The target is a bacterial protein encoded in the hypervariable junctions of pilus gene clusters; the sequence used here may be a single domain of it. Its binding site spans strands, loops and a helical face, where acidic side chains surround hydrophobic patches. The binder is a helical miniprotein of 74 residues.

Target sequence: MKDVMIYKEYIGSVHYNTEDEIFYGKIEGINDSISYEGSSVSELKSAFEEAVEDYLELCNLNGKEPEKMYKGSFNVRITPELHKQAAQRALIAGKSLNQYVEEAIEKYSAKEQK

Starting binder: SEFEREAEELKREARELREWFEREGAKSRFMRELEEIIKELEKGPEELRPYLLFKAKYLIKQLERSKARVERKR

Modelled complex:
């Protein structure tokens, strides 16, 4: 598991630069380049949370929709056999492949809950 | 123009922050990045202007927060 910070559904990376002796990171999974830095772990966490707030505020002031890490679209590679099976089962059920996959993920995710 | 007005304001703010950090002997990775963004505002294509203005404003905010952290420690 990578060390990450989470705040308001944004994920931020954690790195250390030995030459500058500073912790730094960026918000992951978005195209905007939003970074933060701190001289301690405590400062880095505060800087990450402040960066998220500043990003959201700046987006609002400029009429820009904040980017979200999870847009509901992603690329996967699966076996040809699973691809055929999913496509055929979706067709029989009267659903798009997208709908079928979404339901499968939802059901699997519910199965993982305790 | 409105762009020229905003760009000049951002340049002034960047100069003030750079002078403050140099005077106090403080460092921030944001300062180097801001100076690069300012250069691109002056020389880059017009299509990048909204992005560059947005980025500069973000970096200035982070530098102001960094300045405040330094001031609290003194």
């Amino acid at each position: 598991m990578k060390d990450v910070m989470i705040y308001k559904e944004y994920i931020g990376s954690v790195h250390y630069n030995t030459e500058d002796e500073i912790f730094y990171g960026k918000i992951e999974g978005i195209n905007d380049s939003i970074s933060y830095e701190g001289s301690s772990v405590s400062e880095l966490k505060s800087a990450f949370e402040e960066a998220v707030e500043d990003y959201l505020e700046l987006c609002n002031l400029n009429g820009k929709e904040p980017e979200k890490m999870y847009k509901g679209s992603f690329n996967v590679r699966i076996t040809p056999e699973l691809h055929k099976q999913a496509a055929q089962r979706a067709l029989i059920a009267g659903k798009s492949l997208n709908q079928y996959v979404e339901e499968a993920i939802e059901k699997y995710s519910a199965k993982e809950q305790k | 123009s409105e762009f020229e007005r905003e760009a000049e304001e951002l340049k002034r703010e960047a100069r003030e922050l750079r002078e403050w950090f140099e005077r106090e002997g403080a460092k921030s990775r944001f300062m180097r990045e801001l100076e690069e963004i300012i250069k691109e505002l002056e020389k880059g294509p017009e299509e990048l202007r909204p992005y560059l203005l947005f980025k500069a404003k973000y970096l200035i905010k982070q530098l102001e927060r960094s300045k405040a952290r330094v001031e609290r420690k003194r």

All structures and binding effects described here are computed, and none has been measured experimentally. Each variant is built from and compared with the template, the best design so far.

## Variant 1

E33Y replaces a helix 2 glutamate that grazes target Ser33 and Ser35, and K55R a helix 3 lysine that hydrogen-bonds to target Ser33. The variant ranks lower. The tyrosine only brushes Ser35, and the arginine touches Ser33 without hydrogen bonding, which may account for the predicted loss.

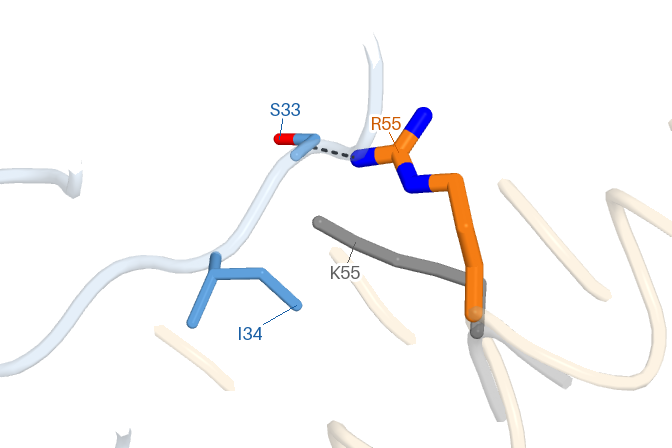
K55R beside target Ser33 and Ile34, with the old side chain gray, the new one orange and target residues blue. These views use one predicted model apiece and draw its polar contacts as dashes; some don't hold up in repeat predictions, and the text doesn't count them.

## Variant 2

E33N changes the same lightly engaged glutamate. Y58V removes a helix 3 tyrosine that rests against target Ile34 and Ala51 and hydrogen-bonds to the Ser35 backbone. Computed binding goes down sharply. The asparagine finds no steady partner, while valine touches target Ile34 and Leu58 but seems too short to reach Ala51 and cannot supply the hydrogen bond.

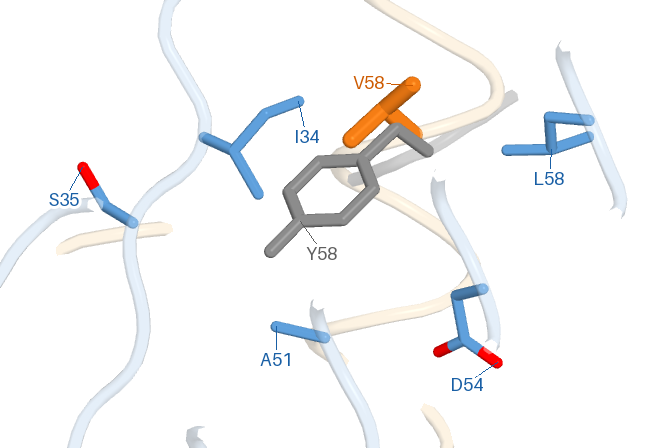
Y58V with target Ile34, Ser35, Ala51 and Leu58.

## Variant 3

R29Q and F30W alter neighbors in helix 2. Binder Arg29 forms a salt bridge with target Asp20, leans on Tyr24 and makes a backbone hydrogen bond to Glu37; binder Phe30 covers the target strand from Ser35 to Glu37. The predicted loss is large. No reliable bound arrangement emerges, so lost charge and added bulk both remain possible causes.

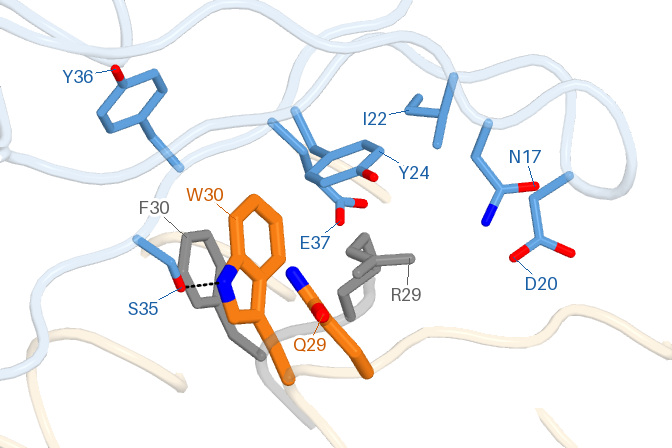
R29Q and F30W with target Asp20, Tyr24, Tyr36 and Glu37.

## Variant 4

R29P removes the arginine facing target Asp20 and Tyr24. K73R replaces a lysine at the end of helix 3 that bonds with target Ser39 and Glu43. This variant ranks far lower, and its position on the target is uncertain. Proline lacks both a charge and a backbone NH, either of which could matter here.

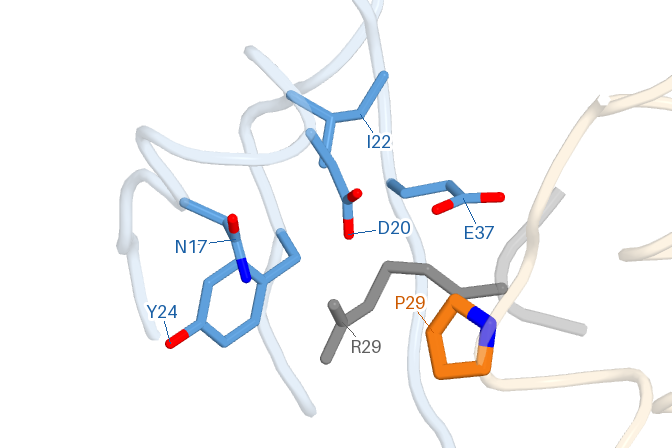
R29P with target Asp20, Tyr24 and Glu37.

## Variant 5

R29G and Y58V shorten two binder side chains, one reaching target Asp20 and Tyr24, the other Ile34 and Ala51. Computed binding goes far down, and the complex cannot be modelled with confidence. Removing contact surface from both helices probably leaves too little to hold the binder in place.

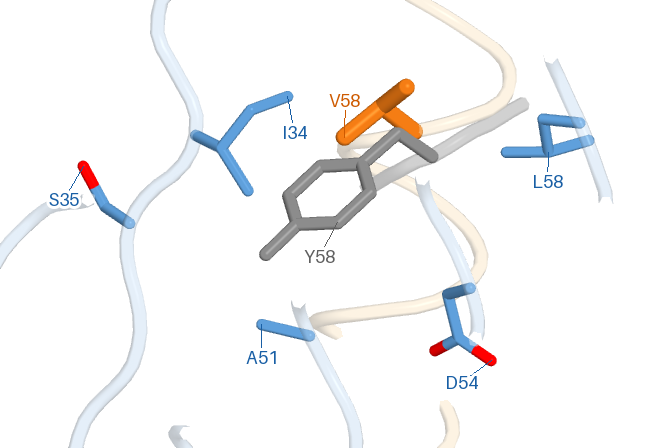
Y58V with target Ile34, Ser35 and Ala51.

## Variant 6

R29Q neutralizes the partner of target Asp20, while Y58W enlarges the ring against target Ile34 and Ala51. The result is a large predicted loss, again without a dependable placement. Tryptophan may fit poorly, but R29Q also accompanied the loss in variant 3, so the ring cannot be singled out.

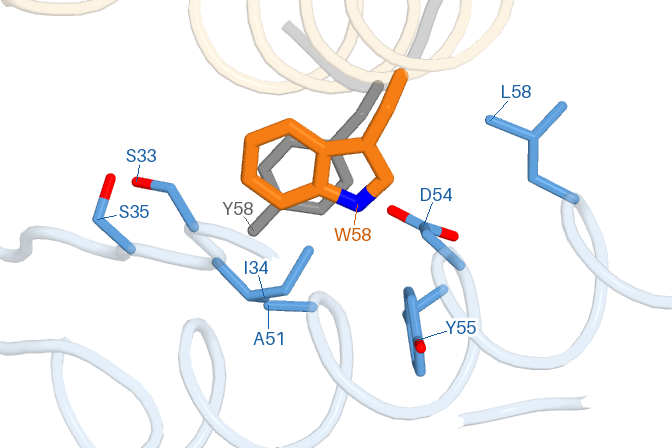
Y58W with target Ile34, Ser35, Ala51 and Tyr55.

## Variant 7

R65M replaces a helix 3 arginine that forms salt bridges with target Glu50 and Asp54, and K73R changes the lysine at target Ser39 and Glu43. The pair ranks much lower, with no trustworthy contacts to examine. Methionine's inability to balance the acids is a plausible cause, although K73R may contribute.

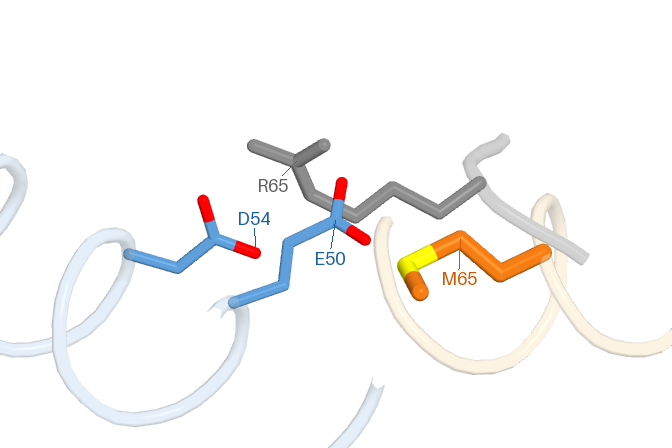
R65M with target Glu50 and Asp54.

## Variant 8

F30Y adds a hydroxyl to the ring covering target Ser35, Tyr36 and Glu37. K55Q neutralizes the lysine hydrogen-bonded to the side chain and backbone of target Ser33. Computed binding goes up, and both edits enter the template.

Binder Tyr30 hydrogen-bonds to the backbone of target Glu37, and binder Gln55 keeps the bond to the Ser33 backbone. Binder Glu33 and Tyr58 also gain a hydrogen bond and a packing contact, respectively, with target Ser35. A closer fit along this strand may explain the predicted gain, though neither edit is tested alone.

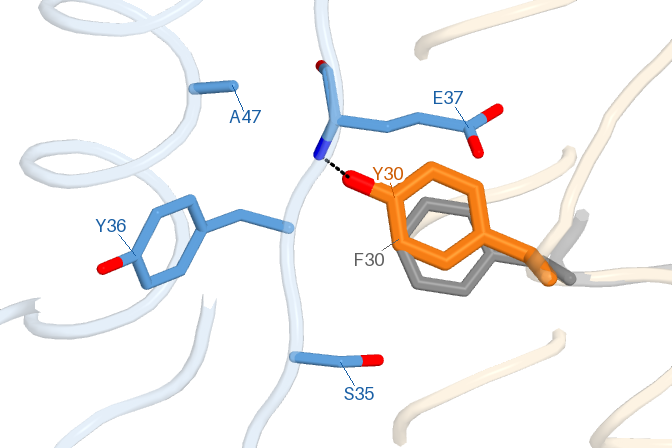
F30Y with target Ser35, Tyr36 and Glu37.

## Variant 9

K27Q changes a loop lysine that only skims target Glu37, and R69K a helix 3 arginine paired with target Glu50. The variant ranks lower. Neither new residue holds a steady contact, and binder Lys73 loses its salt bridge to target Glu43. New bridges from binder Lys61 to target Asp54 and Glu57 apparently do not compensate. Lysine may lack the reach needed at position 69.

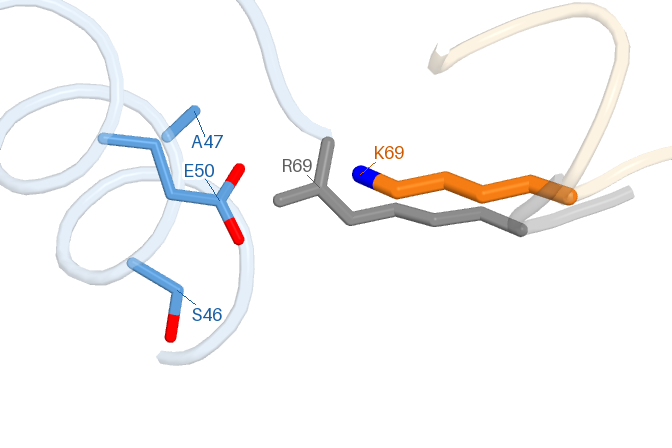
R69K with target Ala47 and Glu50.

## Variant 10

K57Q replaces a helix 3 lysine lying against target Leu58. Y58F removes the hydroxyl from the tyrosine that contacts target Ile34, Ser35, Ala51 and Asp54. A predicted loss follows. Glutamine still touches Leu58, and phenylalanine keeps most of the ring's contacts but loses Ser35, including its backbone hydrogen bond. This suggests that the hydroxyl matters, although the lysine's charge is gone too.

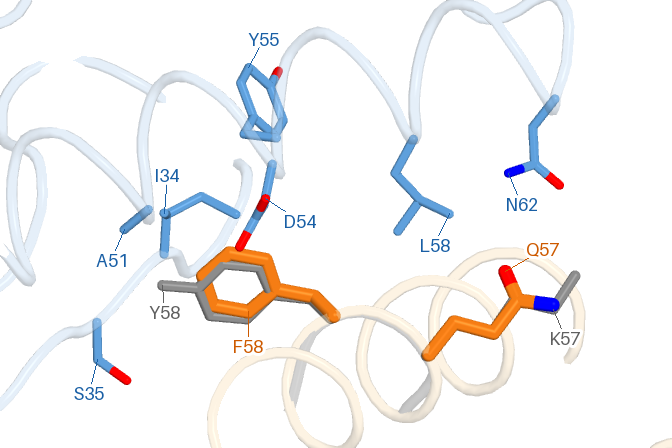
K57Q and Y58F with target Ile34, Ser35, Ala51 and Leu58.

## Variant 11

Y30L replaces the tyrosine against target Tyr36 and Glu37, and S66R lengthens a helix 3 serine that scarcely reaches Glu37. This variant ranks higher and becomes the template, with K55Q retained.

Leucine covers target Ser35 through Glu37, with a backbone hydrogen bond to Glu37, and the new arginine forms a salt bridge with that same acid. Binder Lys27 now touches target Asp20 and binder Arg69 touches target Glu43, while binder Arg29 loses its bridge to Asp20. Engaging Glu37 from both helices is a likely benefit, but the edits cannot be credited separately.

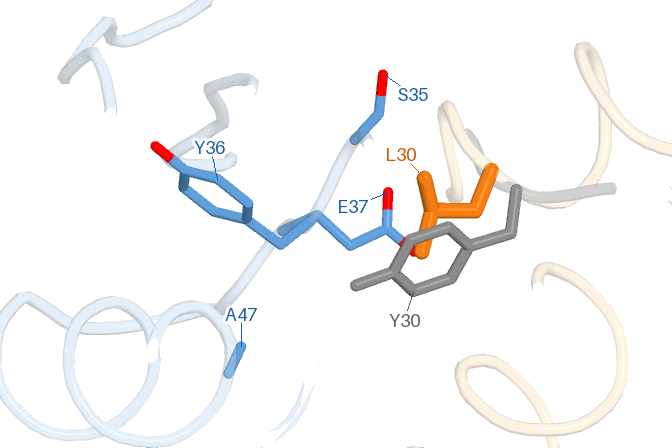
Y30L with target Ser35, Tyr36 and Glu37.

## Variant 12

L30F restores the original ring in place of the leucine on target Ser35 to Glu37, and K61R changes a helix 3 lysine resting on target Asp54. Computed binding goes down steeply. Arginine gains salt bridges to target Asp54 and Glu57, but the backbone bond from position 30 to Glu37 disappears. Binder Lys27 and Arg32 also let go of target Asp20, and binder Arg29 of target Ile22. Loosening around helix 2 may outweigh the new bridges.

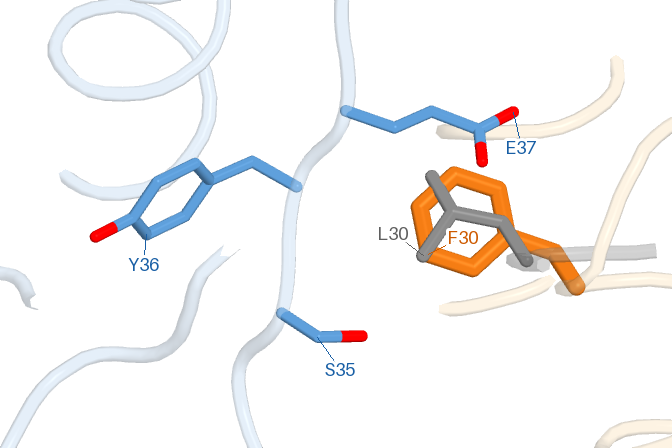
L30F with target Ser35, Tyr36 and Glu37.

## Variant 13

R32N removes a helix 2 salt bridge to target Asp20. F54I replaces the helix 3 ring nestled among target Tyr55, Leu58, Cys59 and Lys64. The predicted loss is substantial. Asparagine has no lasting contact, and isoleucine touches only target Asn62. A branched side chain seems unable to cover this largely hydrophobic patch, though the missing bridge could matter as well.

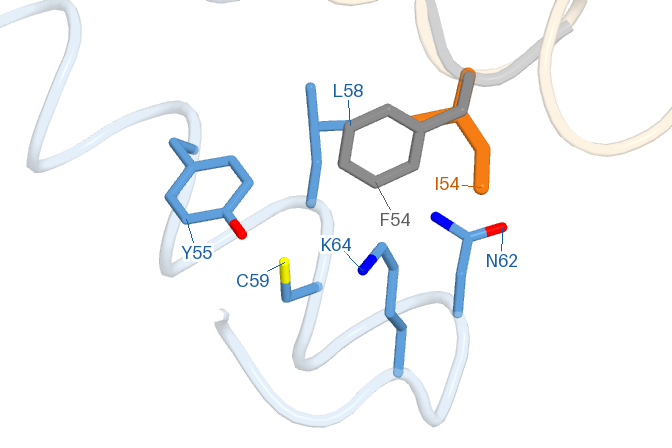
F54I with target Tyr55, Leu58, Cys59, Asn62 and Lys64.

## Variant 14

R29Y replaces the arginine now lying across target Ile22 and Tyr24, and R65I the one bridging target Glu50 and Asp54. The design ranks far lower. Tyrosine keeps Tyr24 and the backbone bond to target Glu37 but loses Ile22. Isoleucine hardly reaches either acid, probably leaving their charges poorly balanced.

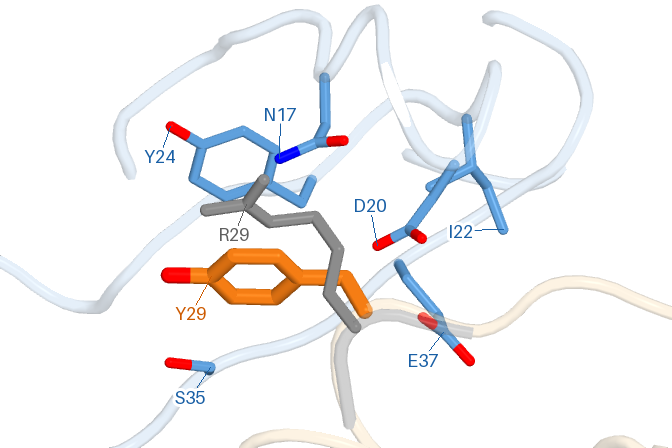
R29Y with target Ile22, Tyr24 and Glu37.

## Variant 15

R29Y again replaces the arginine on target Ile22 and Tyr24, this time with R65M at the arginine paired with target Glu50 and Asp54. Here too, computed binding goes down a long way. Methionine reaches Glu50 but forms no salt bridge, and tyrosine still misses Ile22. Extra length at position 65 thus seems insufficient to offset the lost charges and packing.

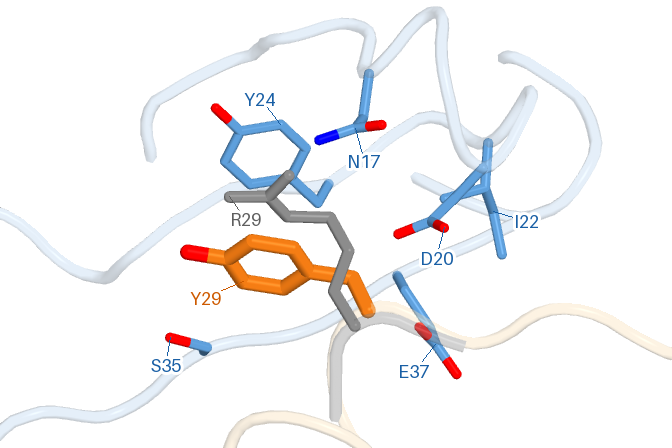
R29Y with target Asp20, Ile22 and Tyr24.

## Variant 16

R29F substitutes a plain ring for the arginine on target Ile22 and Tyr24, and R66E reverses the charge paired with target Glu37. Together they bring a large predicted loss. Phenylalanine retains only the backbone bond to Glu37, while the new glutamate sits close to that acid and probably repels it. Binder Arg65 also loses its bridge to target Glu50.

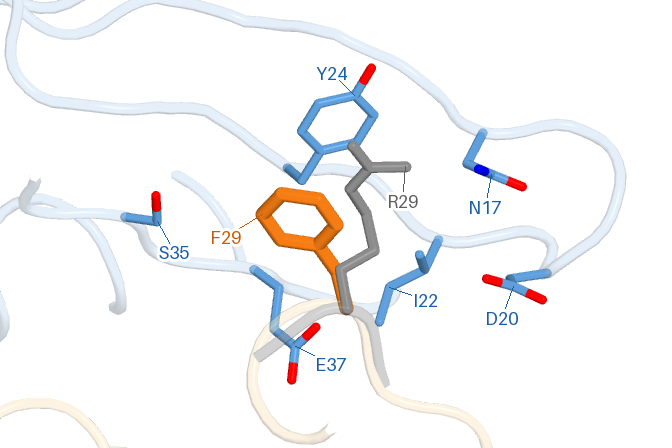
R29F with target Ile22, Tyr24 and Glu37.

## Variant 17

Y58Q removes the ring against target Ile34, Ser35 and Ala51, and R69S the arginine now bridging target Glu43 and Glu50. The variant ranks much lower. Glutamine hydrogen-bonds to the backbone of target Ala51 and Tyr55 instead of Ser35, and serine only grazes Glu43. Binder Gln55 and Gln62 lose their bonds to target Ser33 and Asp54, respectively, suggesting that helix 3 sits differently.

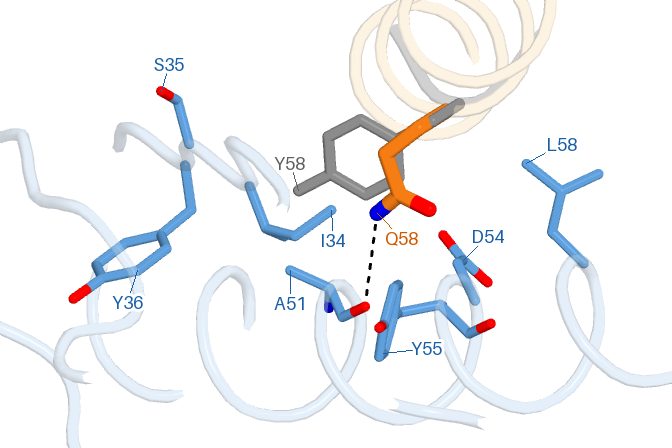
Y58Q with target Ile34, Ser35, Ala51 and Tyr55.

## Variant 18

R32K keeps a positive charge opposite target Asp20, while Y58S shrinks the tyrosine on target Ile34, Ser35 and Ala51. Computed binding goes down markedly. Lysine preserves the salt bridge, but serine makes only faint contact with target Ile34 and Leu58, and binder Gln62 loses its bond to target Asp54. The missing ring is the likelier cause, since a hydroxyl on so short a side chain cannot span the gap.

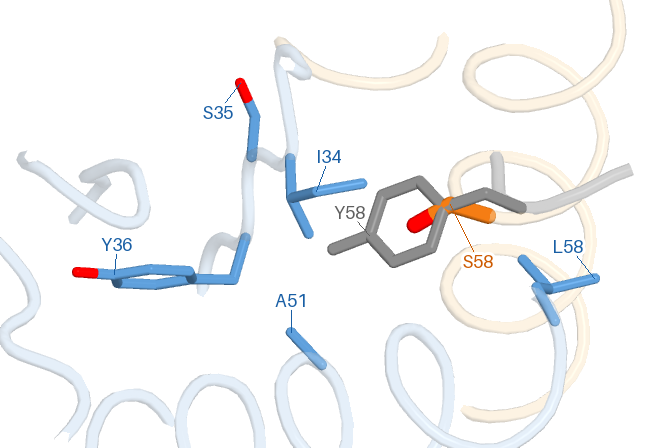
Y58S with target Ile34, Ser35, Ala51 and Leu58.

## Variant 19

R29F replaces the arginine on target Ile22 and Tyr24, and Q62H a helix 3 glutamine hydrogen-bonded to target Asp54. The outcome is a large predicted loss. Histidine keeps that bond and adds contacts with target Tyr36, Ala47, Glu50 and Ala51. However, phenylalanine loses Ile22, and binder Arg65 loses its bridge to Glu50. Either could outweigh the added packing, so the value of histidine itself remains unclear.

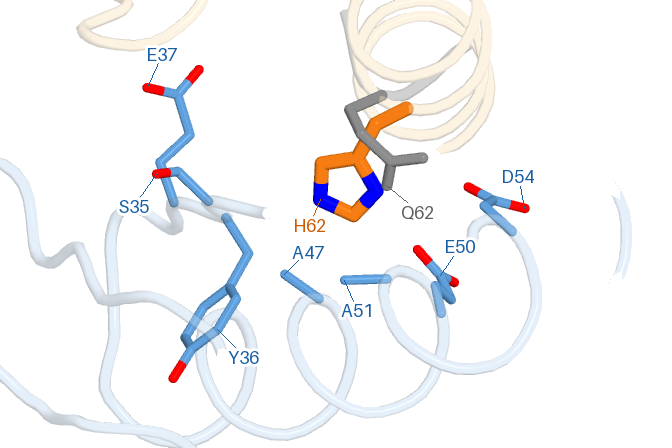
Q62H with target Tyr36, Ala47, Glu50, Ala51 and Asp54.

## The final design

Variant 11 is the best design overall. It differs from the start by F30L, K55Q and S66R, ranks far higher, and has a confidently predicted interface.

Final binder: SEFEREAEELKREARELREWFEREGAKSRLMRELEEIIKELEKGPEELRPYLLFQAKYLIKQLERRKARVERKR

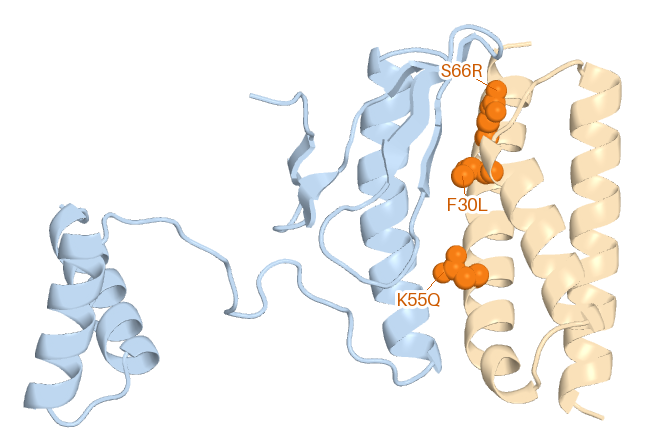
The final complex, with the target pale blue, the binder pale orange and side chains that differ from the start as orange spheres.

## What the target wants from a binder

The predictions favor a hydrophobic center bordered by positive charge, although the paired edits make each position's role an inference. At the center, binder Phe54 covers target Tyr55, Leu58 and Cys59, while binder Tyr58 combines a ring against target Ile34 and Ala51 with a hydrogen bond to the Ser35 backbone. Position 30 needs a hydrophobic side chain along the target strand, with leucine in the best design, and neutral glutamine at 55 suffices to bond with target Ser33.

Around this center, the predictions favor arginine at binder position 32 for target Asp20, at 65 for Glu50 and Asp54, at 66 for Glu37, and at 69 for Glu43 and Glu50. Binder Arg29 appears useful for its long contact with target Ile22 and Tyr24 even without a salt bridge.

Every variant replacing binder Arg29, Tyr58 or Arg65 ranks lower, so these are best retained. The predictions also argue against small side chains at the center, uncharged ones facing the target's acidic helix, and a negative charge beside target Glu37. Added contacts are not enough when established ones are lost in exchange.